Engineer: The target is the cyanophage baseplate Pam3 plug gp18 domain-containing protein from Bacillales, possibly just one domain of it.

Target sequence: MGRVIEIKKNMIPYRFEIVLCSELFSFLVDYNAVSDSFSVDLYKDQELIVSGEQLVYGSPLFADFSDTRLPSVDLIPCDEANNETVVTWSNLSESVFLFVVEKDGAL

Starting minibinder: QEEEEYIEVIENGFPIRYYPDPEDVEFTKKFTKLIERYLALKKLLKELLKADKDGDFSGDDVEELEEELEKLEEELKEFDKEWKRRRRRRRKKQ

Co-folded model of the target and the binder:
Amino acid sequence: MGRVIEIKKNMIPYRFEIVLCSELFSFLVDYNAVSDSFSVDLYKDQELIVSGEQLVYGSPLFADFSDTRLPSVDLIPCDEANNETVVTWSNLSESVFLFVVEKDGAL
Amino acid sequence: QEEEEYIEVIENGFPIRYYPDPEDVEFTKKFTKLIERYLALKKLLKELLKADKDGDFSGDDVEELEEELEKLEEELKEFDKEWKRRRRRRRKKQ
Repeated sequence: MGRVIEIKKNMIPYRFEIVLCSELFSFLVDYNAVSDSFSVDLYKDQELIVSGEQLVYGSPLFADFSDTRLPSVDLIPCDEANNETVVTWSNLSESVFLFVVEKDGAL
Repeated sequence: QEEEEYIEVIENGFPIRYYPDPEDVEFTKKFTKLIERYLALKKLLKELLKADKDGDFSGDDVEELEEELEKLEEELKEFDKEWKRRRRRRRKKQ
């Protein structure tokens, strides 16, 4: 059973705080209508760590970064039914969800 | 540490804190409606282009829809400029 973070499209742009692996993180959520894509800025201890990270279908957030301050889980936008191939306004929080995946898990 | 008002909810087993900004409520409502209309019309255009290829619909309907989409793109660009202004304001609060 996968746990998800629900992105509130009707609140964008907005900030939320969440505990991941016993560490507190702050996210600022943005959307670009021309490219039909979502992005997040990641903060820890009020310091910006990553700016403008796009939600890419099936790709763990922050995969290209080697920063020890990053969350120790994978955050992966995907559709459990495997009916989607991209993250869009229409499908995020409808069929595509941002999954929290522990790195020592089978997935 | 500034003491901002927040709403804490449990969503999917996560305690999440939201920091609502009431100055953004009407902006976000208008922006969301514009986004949804733009995406719906893009989908309709795609469907009409498929039907026009089969000879079922006239090109006049396609032109009218393309003109409306161009208008909506201009409106979205203006909202995007305002969104960038609000994003800069939020970074100053950090």

Analyst: Every structure and every effect on binding here is a computed prediction, not a measurement.

Engineer: The first mutant changes the binder's Glu36 to Leu and Arg91 to Ile. What happens?

Analyst: Predicted affinity rises, and both changes carry forward. Leu36 lies against the target's Trp89, as glutamate did. Arg91 only grazed the target's Tyr43, whereas Ile91 rests on both that ring and the target's Leu28. Nonpolar side chains plausibly suit these surfaces, though neither change is tested alone.

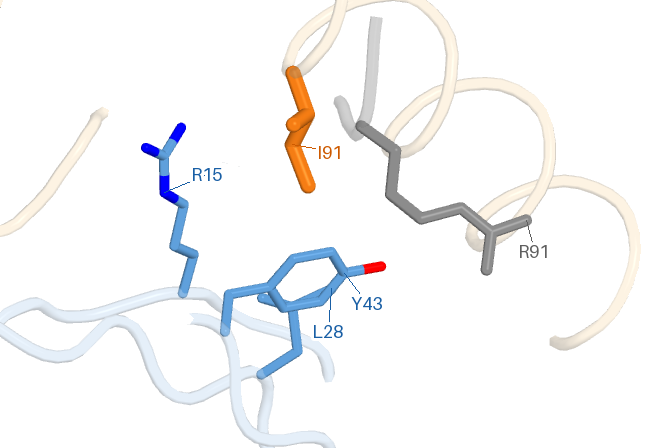
Arg91 to Ile near the target's Arg15, Leu28 and Tyr43, with the old side chain gray, the new one orange and target residues blue. These views use one predicted model apiece and draw its polar contacts as dashes; the text follows the consensus of the predictions, so the two can differ.

Engineer: What about Glu11 to Arg with Tyr38 to Phe?

Analyst: That is far inferior by the score. In the binder's first strand, Arg11 pairs with the target's Glu6 but gives up glutamate's salt bridge to the target's Lys8. Phe38 keeps tyrosine's contacts with the target's Ala33 and Val34. Binder Arg17 also loses its salt bridge to the target's Glu17, so the cost may be spread out.

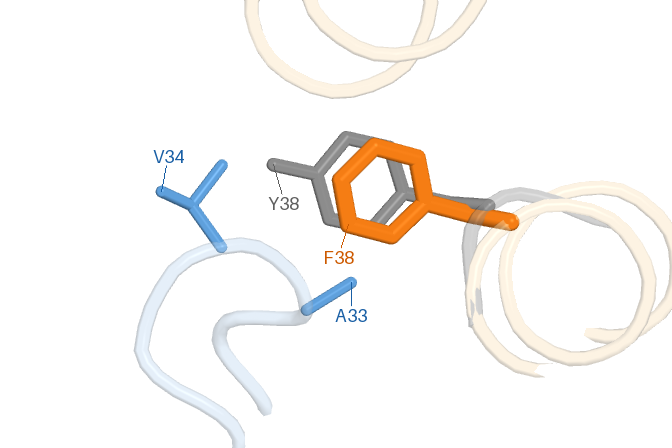
Tyr38 to Phe beside the target's Ala33 and Val34.

Engineer: And Asn12 to Tyr with Thr28 to Val?

Analyst: Predicted affinity falls sharply. Binder Asn12, in a loop, touched the target's Val4, and Thr28, in the first helix, touched the target's Met11. The mutant cannot be placed reliably, so contacts offer no explanation.

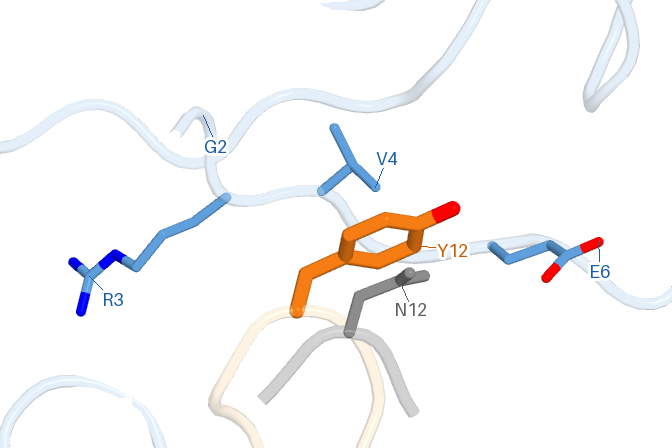
Asn12 to Tyr near the target's Arg3, Val4 and Glu6.

Engineer: How does Asn12 to Asp with Lys84 to Arg fare?

Analyst: The score is about level, so neither is kept. Asp12 touches the target's Arg3 and hydrogen-bonds to its Val4 backbone, while Arg84 turns a glancing contact with the target's Asp30 into a salt bridge. Hydrogen bonds lost at the target's Arg3 and Pro13 may offset these gains.

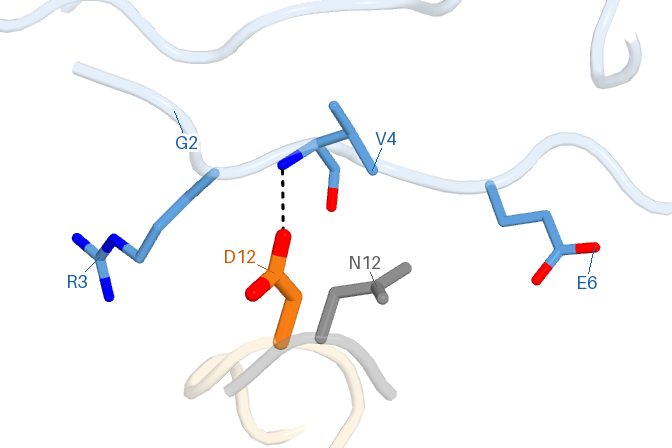
Asn12 to Asp near the target's Arg3, Val4 and Glu6.

Engineer: Suppose we change Glu4 to Arg and Glu73 to Leu?

Analyst: That is expected to hurt. Binder Glu4 formed a salt bridge with the target's Arg15, which another positive residue cannot replace. In the second helix, Leu73 only brushes the target's Val34, where glutamate made fuller contact. Either loss could matter.

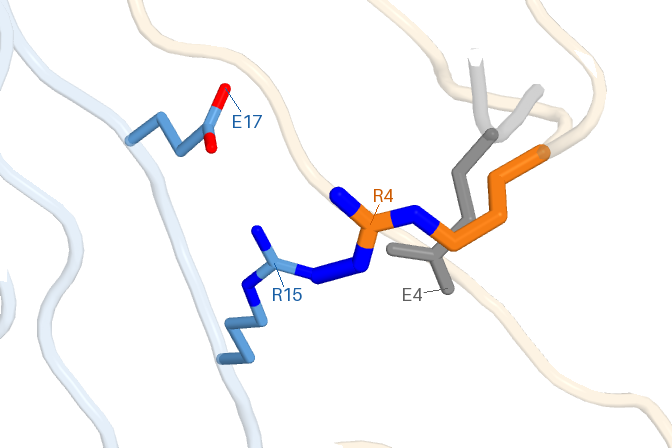
Glu4 to Arg near the target's Arg15 and Glu17.

Engineer: What does Ile35 to Thr with Lys84 to Tyr do?

Analyst: It is superior by the score and becomes the best design so far. Ile35 lay against the target's Tyr31 and Trp89, but the smaller threonine meets its Ala33. Tyr84 skims the target's Asn32 instead of Asp30. The binder repositions, and its Tyr19 gains a backbone hydrogen bond with the target's Arg15, so the benefit may lie in the overall fit.

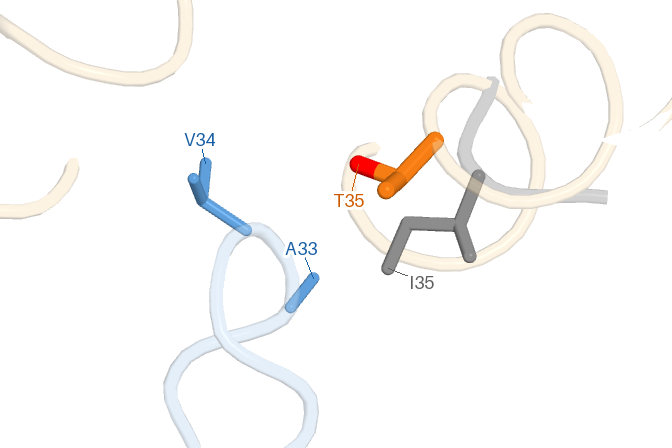
Ile35 to Thr beside the target's Ala33 and Val34.

Engineer: From there, what about Thr32 to Tyr and Trp83 to Phe?

Analyst: Predicted affinity falls. Thr32 made little contact, while tyrosine reaches the target's Lys9, Asn10 and Trp89. Trp83 touched the target's Tyr31 and Asn32 and hydrogen-bonded to the former's backbone. Phenylalanine lacks that donor and moves to the target's Pro13. The binder shifts, losing its Tyr19 backbone bond.

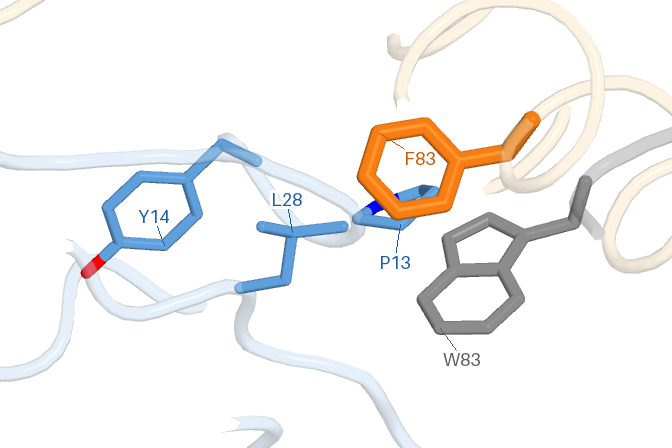
Trp83 to Phe near the target's Pro13, Tyr14 and Leu28.

Engineer: And Trp83 to Phe with Lys42 to Arg?

Analyst: This pair is also expected to hurt. Lys42 had no lasting partner, whereas arginine hydrogen-bonds to the target's backbone at Ala33 and Val34. Phe83 nestles against the target's Pro13, Tyr14 and Leu28. These gains apparently fail to repay the lost hydrogen bonds of binder Trp83 and Tyr19.

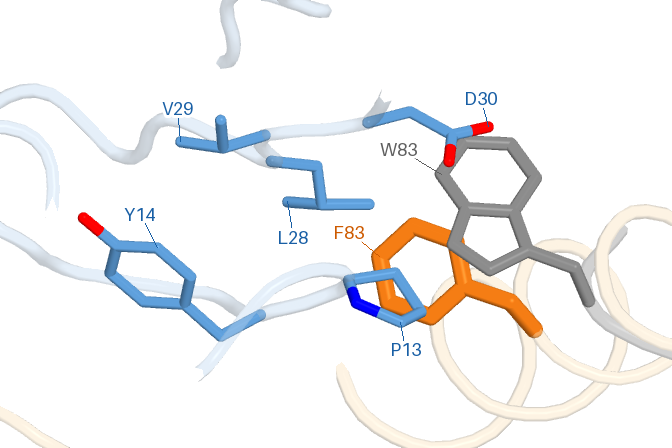
Trp83 to Phe amid the target's Pro13, Tyr14, Leu28 and Asp30.

Engineer: What if Trp83 to Phe comes with Tyr84 to Lys?

Analyst: Predicted affinity drops steeply. Phe83 meets the target's Pro13 and Tyr14, and the restored Lys84 forms a salt bridge with its Asp30. The binder again moves and loses the Tyr19 backbone bond, but the contacts don't explain the size of the drop.

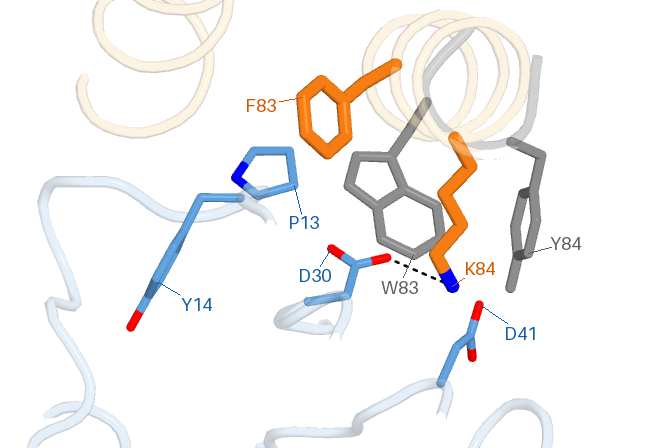
Trp83 to Phe and Tyr84 to Lys near the target's Pro13, Tyr14, Asp30 and Asp41.

Engineer: How about Val25 to Ile and Thr35 to Ile?

Analyst: The mutant is inferior by the score. Ile25 loses valine's contact with the target's Met11, and Ile35 returns from the target's Ala33 to its Tyr31 and Trp89 as the binder shifts. This fits a preference for threonine at 35 without isolating it.

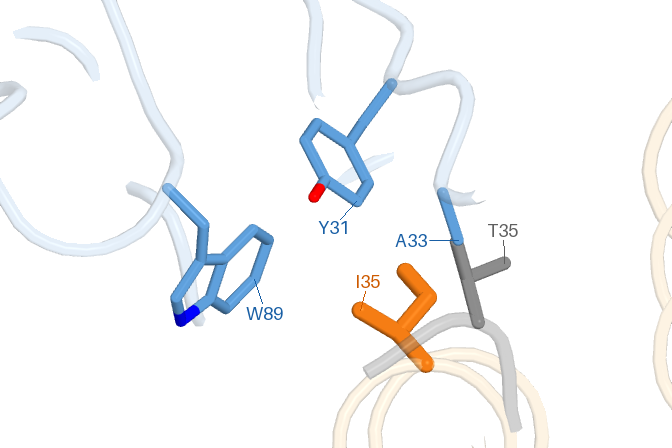
Thr35 to Ile near the target's Tyr31, Ala33 and Trp89.

Engineer: What comes of Glu11 to Leu with Phe31 to Ile?

Analyst: They are expected to hurt badly. Leu11 touches the target's Val4 and Glu6 but cannot pair with its Lys8. Ile31 hardly reaches the target's Ala33, where phenylalanine covered both Ala33 and Val34. Both mutants replacing binder Glu11 fare poorly, suggesting its salt bridge matters.

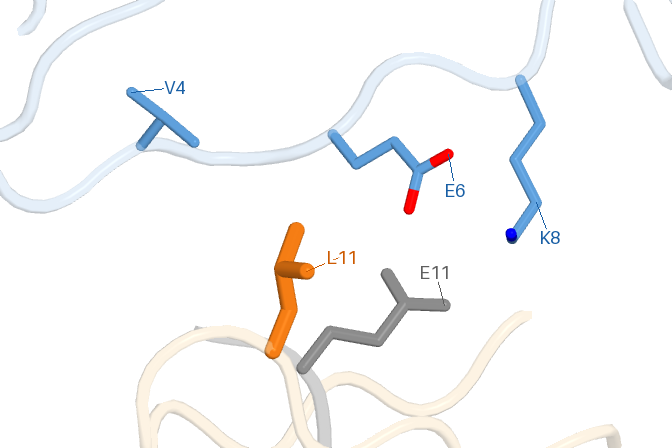
Glu11 to Leu near the target's Val4, Glu6 and Lys8.

Engineer: And Phe31 to Leu with Arg87 to Asp?

Analyst: Predicted affinity falls. Leu31 leaves the target's Ala33 and Val34 for its Pro13. Arg87 bridged to the target's Asp30 and Asp41, while aspartate pairs with its Arg15. In the altered arrangement, binder Glu4 and Tyr19 lose their hold on that arginine, which may cancel the gain.

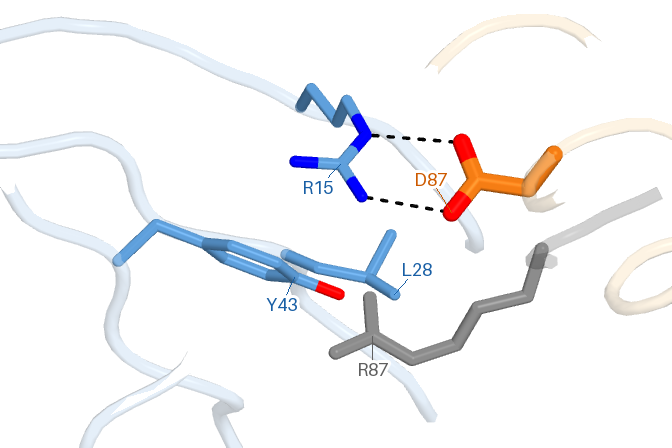
Arg87 to Asp near the target's Arg15, Leu28 and Tyr43.

Engineer: What about Gln1 to Trp and Phe31 to Gln?

Analyst: The score is essentially unchanged, and neither is adopted. Binder position 1 has no stable contact either way. Gln31 keeps the target's Ala33 but lets go of its Val34, so a ring at 31 seems dispensable here.

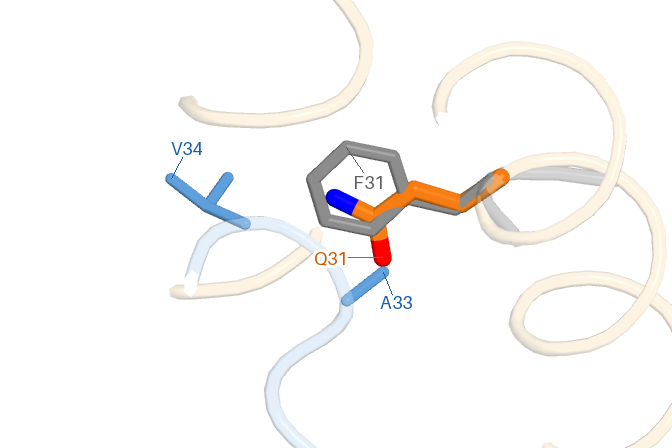
Phe31 to Gln beside the target's Ala33 and Val34.

Engineer: How does Phe14 to Tyr with Arg87 to Gly do?

Analyst: It is much inferior by the score. In the binder's second strand, Tyr14 keeps phenylalanine's contacts with the target's Arg3, Ile18 and Val100, but brings a hydroxyl to a largely nonpolar patch. Gly87 loses both salt bridges and may loosen its helix. Either could be responsible.

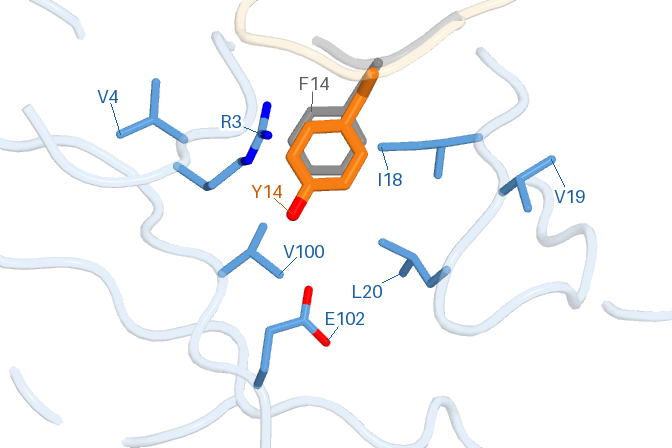
Phe14 to Tyr among the target's Arg3, Ile18, Leu20 and Val100.

Engineer: And Phe31 to Glu with Ile91 to Lys?

Analyst: Predicted affinity plunges. Phe31 covered the target's Ala33 and Val34, and Ile91 made a backbone hydrogen bond to its Tyr43. Charges may suit these surroundings poorly, but the mutant's placement is too uncertain to tell.

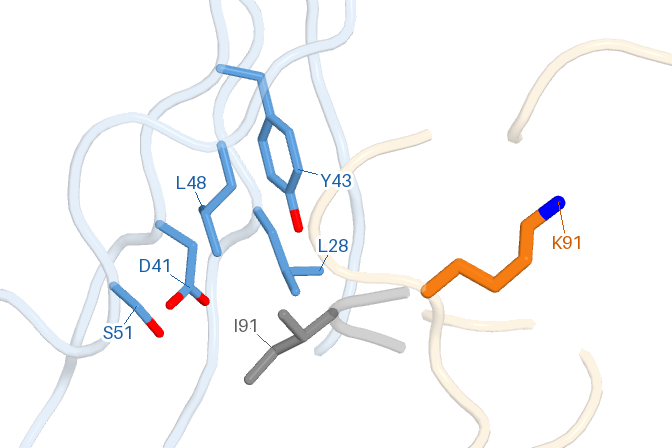
Ile91 to Lys near the target's Leu28, Asp41 and Tyr43.

Engineer: What happens with Trp83 to Phe and Arg87 to Glu?

Analyst: They are expected to help greatly, making this the best design so far. Phe83 trades the target's Tyr31 and Asn32 for its Pro13, Tyr14 and Leu28. Glu87 leaves the target's two aspartates, pairs with its Arg15 and, unlike the shorter Asp87, also lies against its Leu28. The binder resettles, and its Pro15 gains a backbone hydrogen bond with the target's Val19. Phe83 fared poorly with other partners, so glutamate or the combination probably makes the difference.

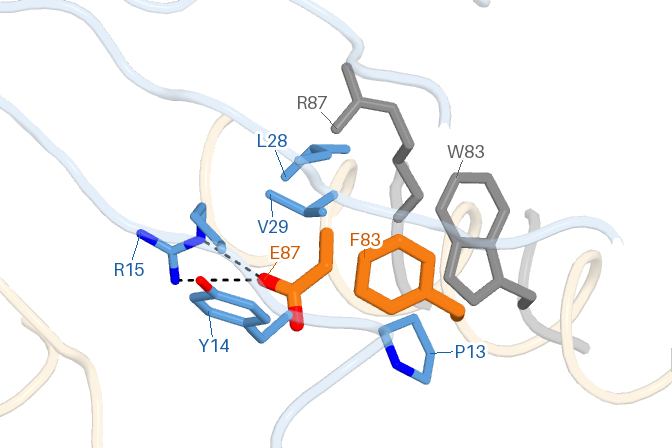
Trp83 to Phe and Arg87 to Glu near the target's Pro13, Tyr14, Arg15 and Leu28.

Engineer: On that design, what about Thr28 to Ile and Ala40 to Gly?

Analyst: Predicted affinity falls a long way. Ile28 still touches the target's Met11 but lacks the hydroxyl for threonine's hydrogen bond to that residue's backbone. Binder position 40 has no lasting contact, though glycine could weaken the helix.

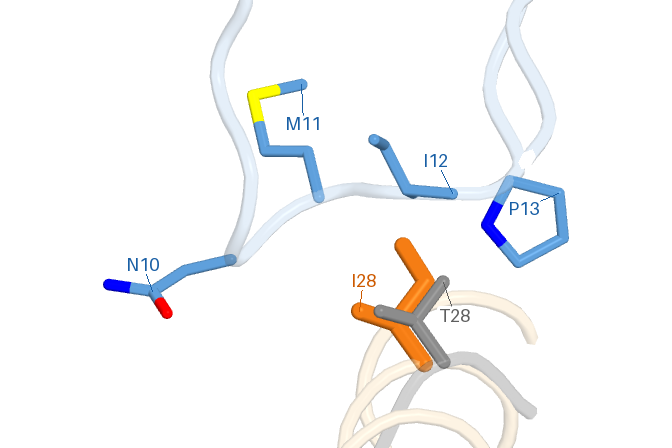
Thr28 to Ile beside the target's Asn10, Met11 and Ile12.

Engineer: And Thr28 to Ile with Asp54 to Gly?

Analyst: That is inferior by the score too, though less severely. The same hydrogen bond disappears, and binder position 54 stays off the interface. The shared loss points to Thr28, while the different glycines may explain the gap.

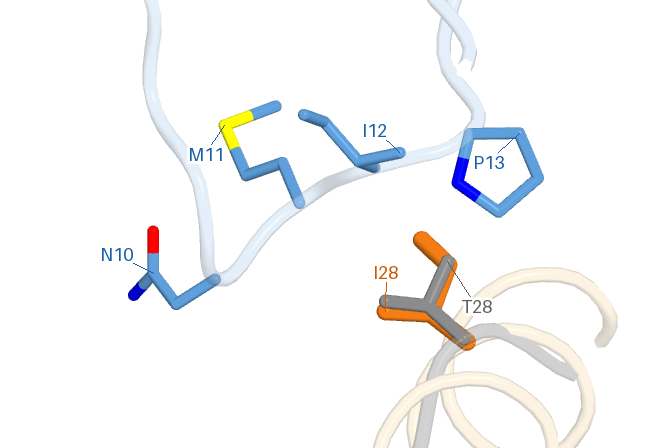
Thr28 to Ile near the target's Met11, Ile12 and Pro13.

Engineer: Which design is best overall?

Analyst: The one carrying Thr35, Leu36, Phe83, Tyr84, Glu87 and Ile91. It is far superior to the start by the score, and its interface is predicted with confidence.

Final sequence: QEEEEYIEVIENGFPIRYYPDPEDVEFTKKFTKLTLRYLALKKLLKELLKADKDGDFSGDDVEELEEELEKLEEELKEFDKEFYRRERRRIKKQ

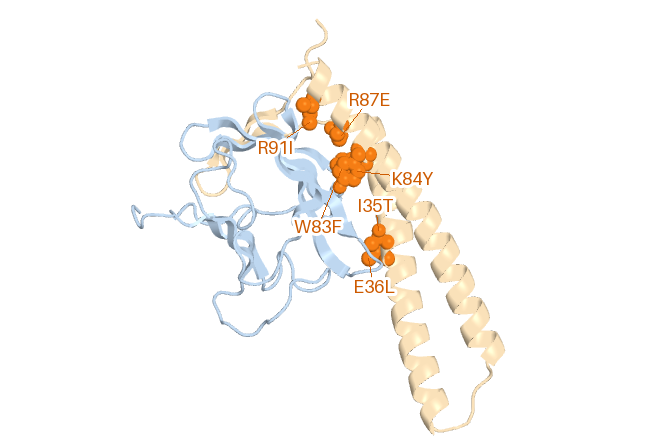
The final complex, with the target pale blue, the binder pale orange and side chains that differ from the start as orange spheres.

Engineer: So what does this target want from a binder?

Analyst: The predictions favor a binder strand whose Pro15 and Arg17 pair with the target's backbone at Val19 and Glu17, with binder Phe14, Ile16 and Tyr18 covering the nearby nonpolar surface. They favor glutamate at binder positions 4 and 87 for the target's Arg15, and at 11 for its Lys8.

On the binder's helices, they favor Thr28 bonding to the target's Met11 backbone, a small Thr35 beside the target's Tyr31, and Leu36 against its Trp89. Binder Phe83, together with Glu87, suits the target's Pro13, Tyr14 and Leu28. Binder Tyr84 hydrogen-bonds to the target's Asp30, and nonpolar Ile91 meets its Tyr43.

They disfavor removing those glutamates or the Thr28 hydroxyl, putting glycine in the helices, and adding charge at binder positions 31 and 91 together. Since the changes come in pairs, each single-residue preference remains an inference.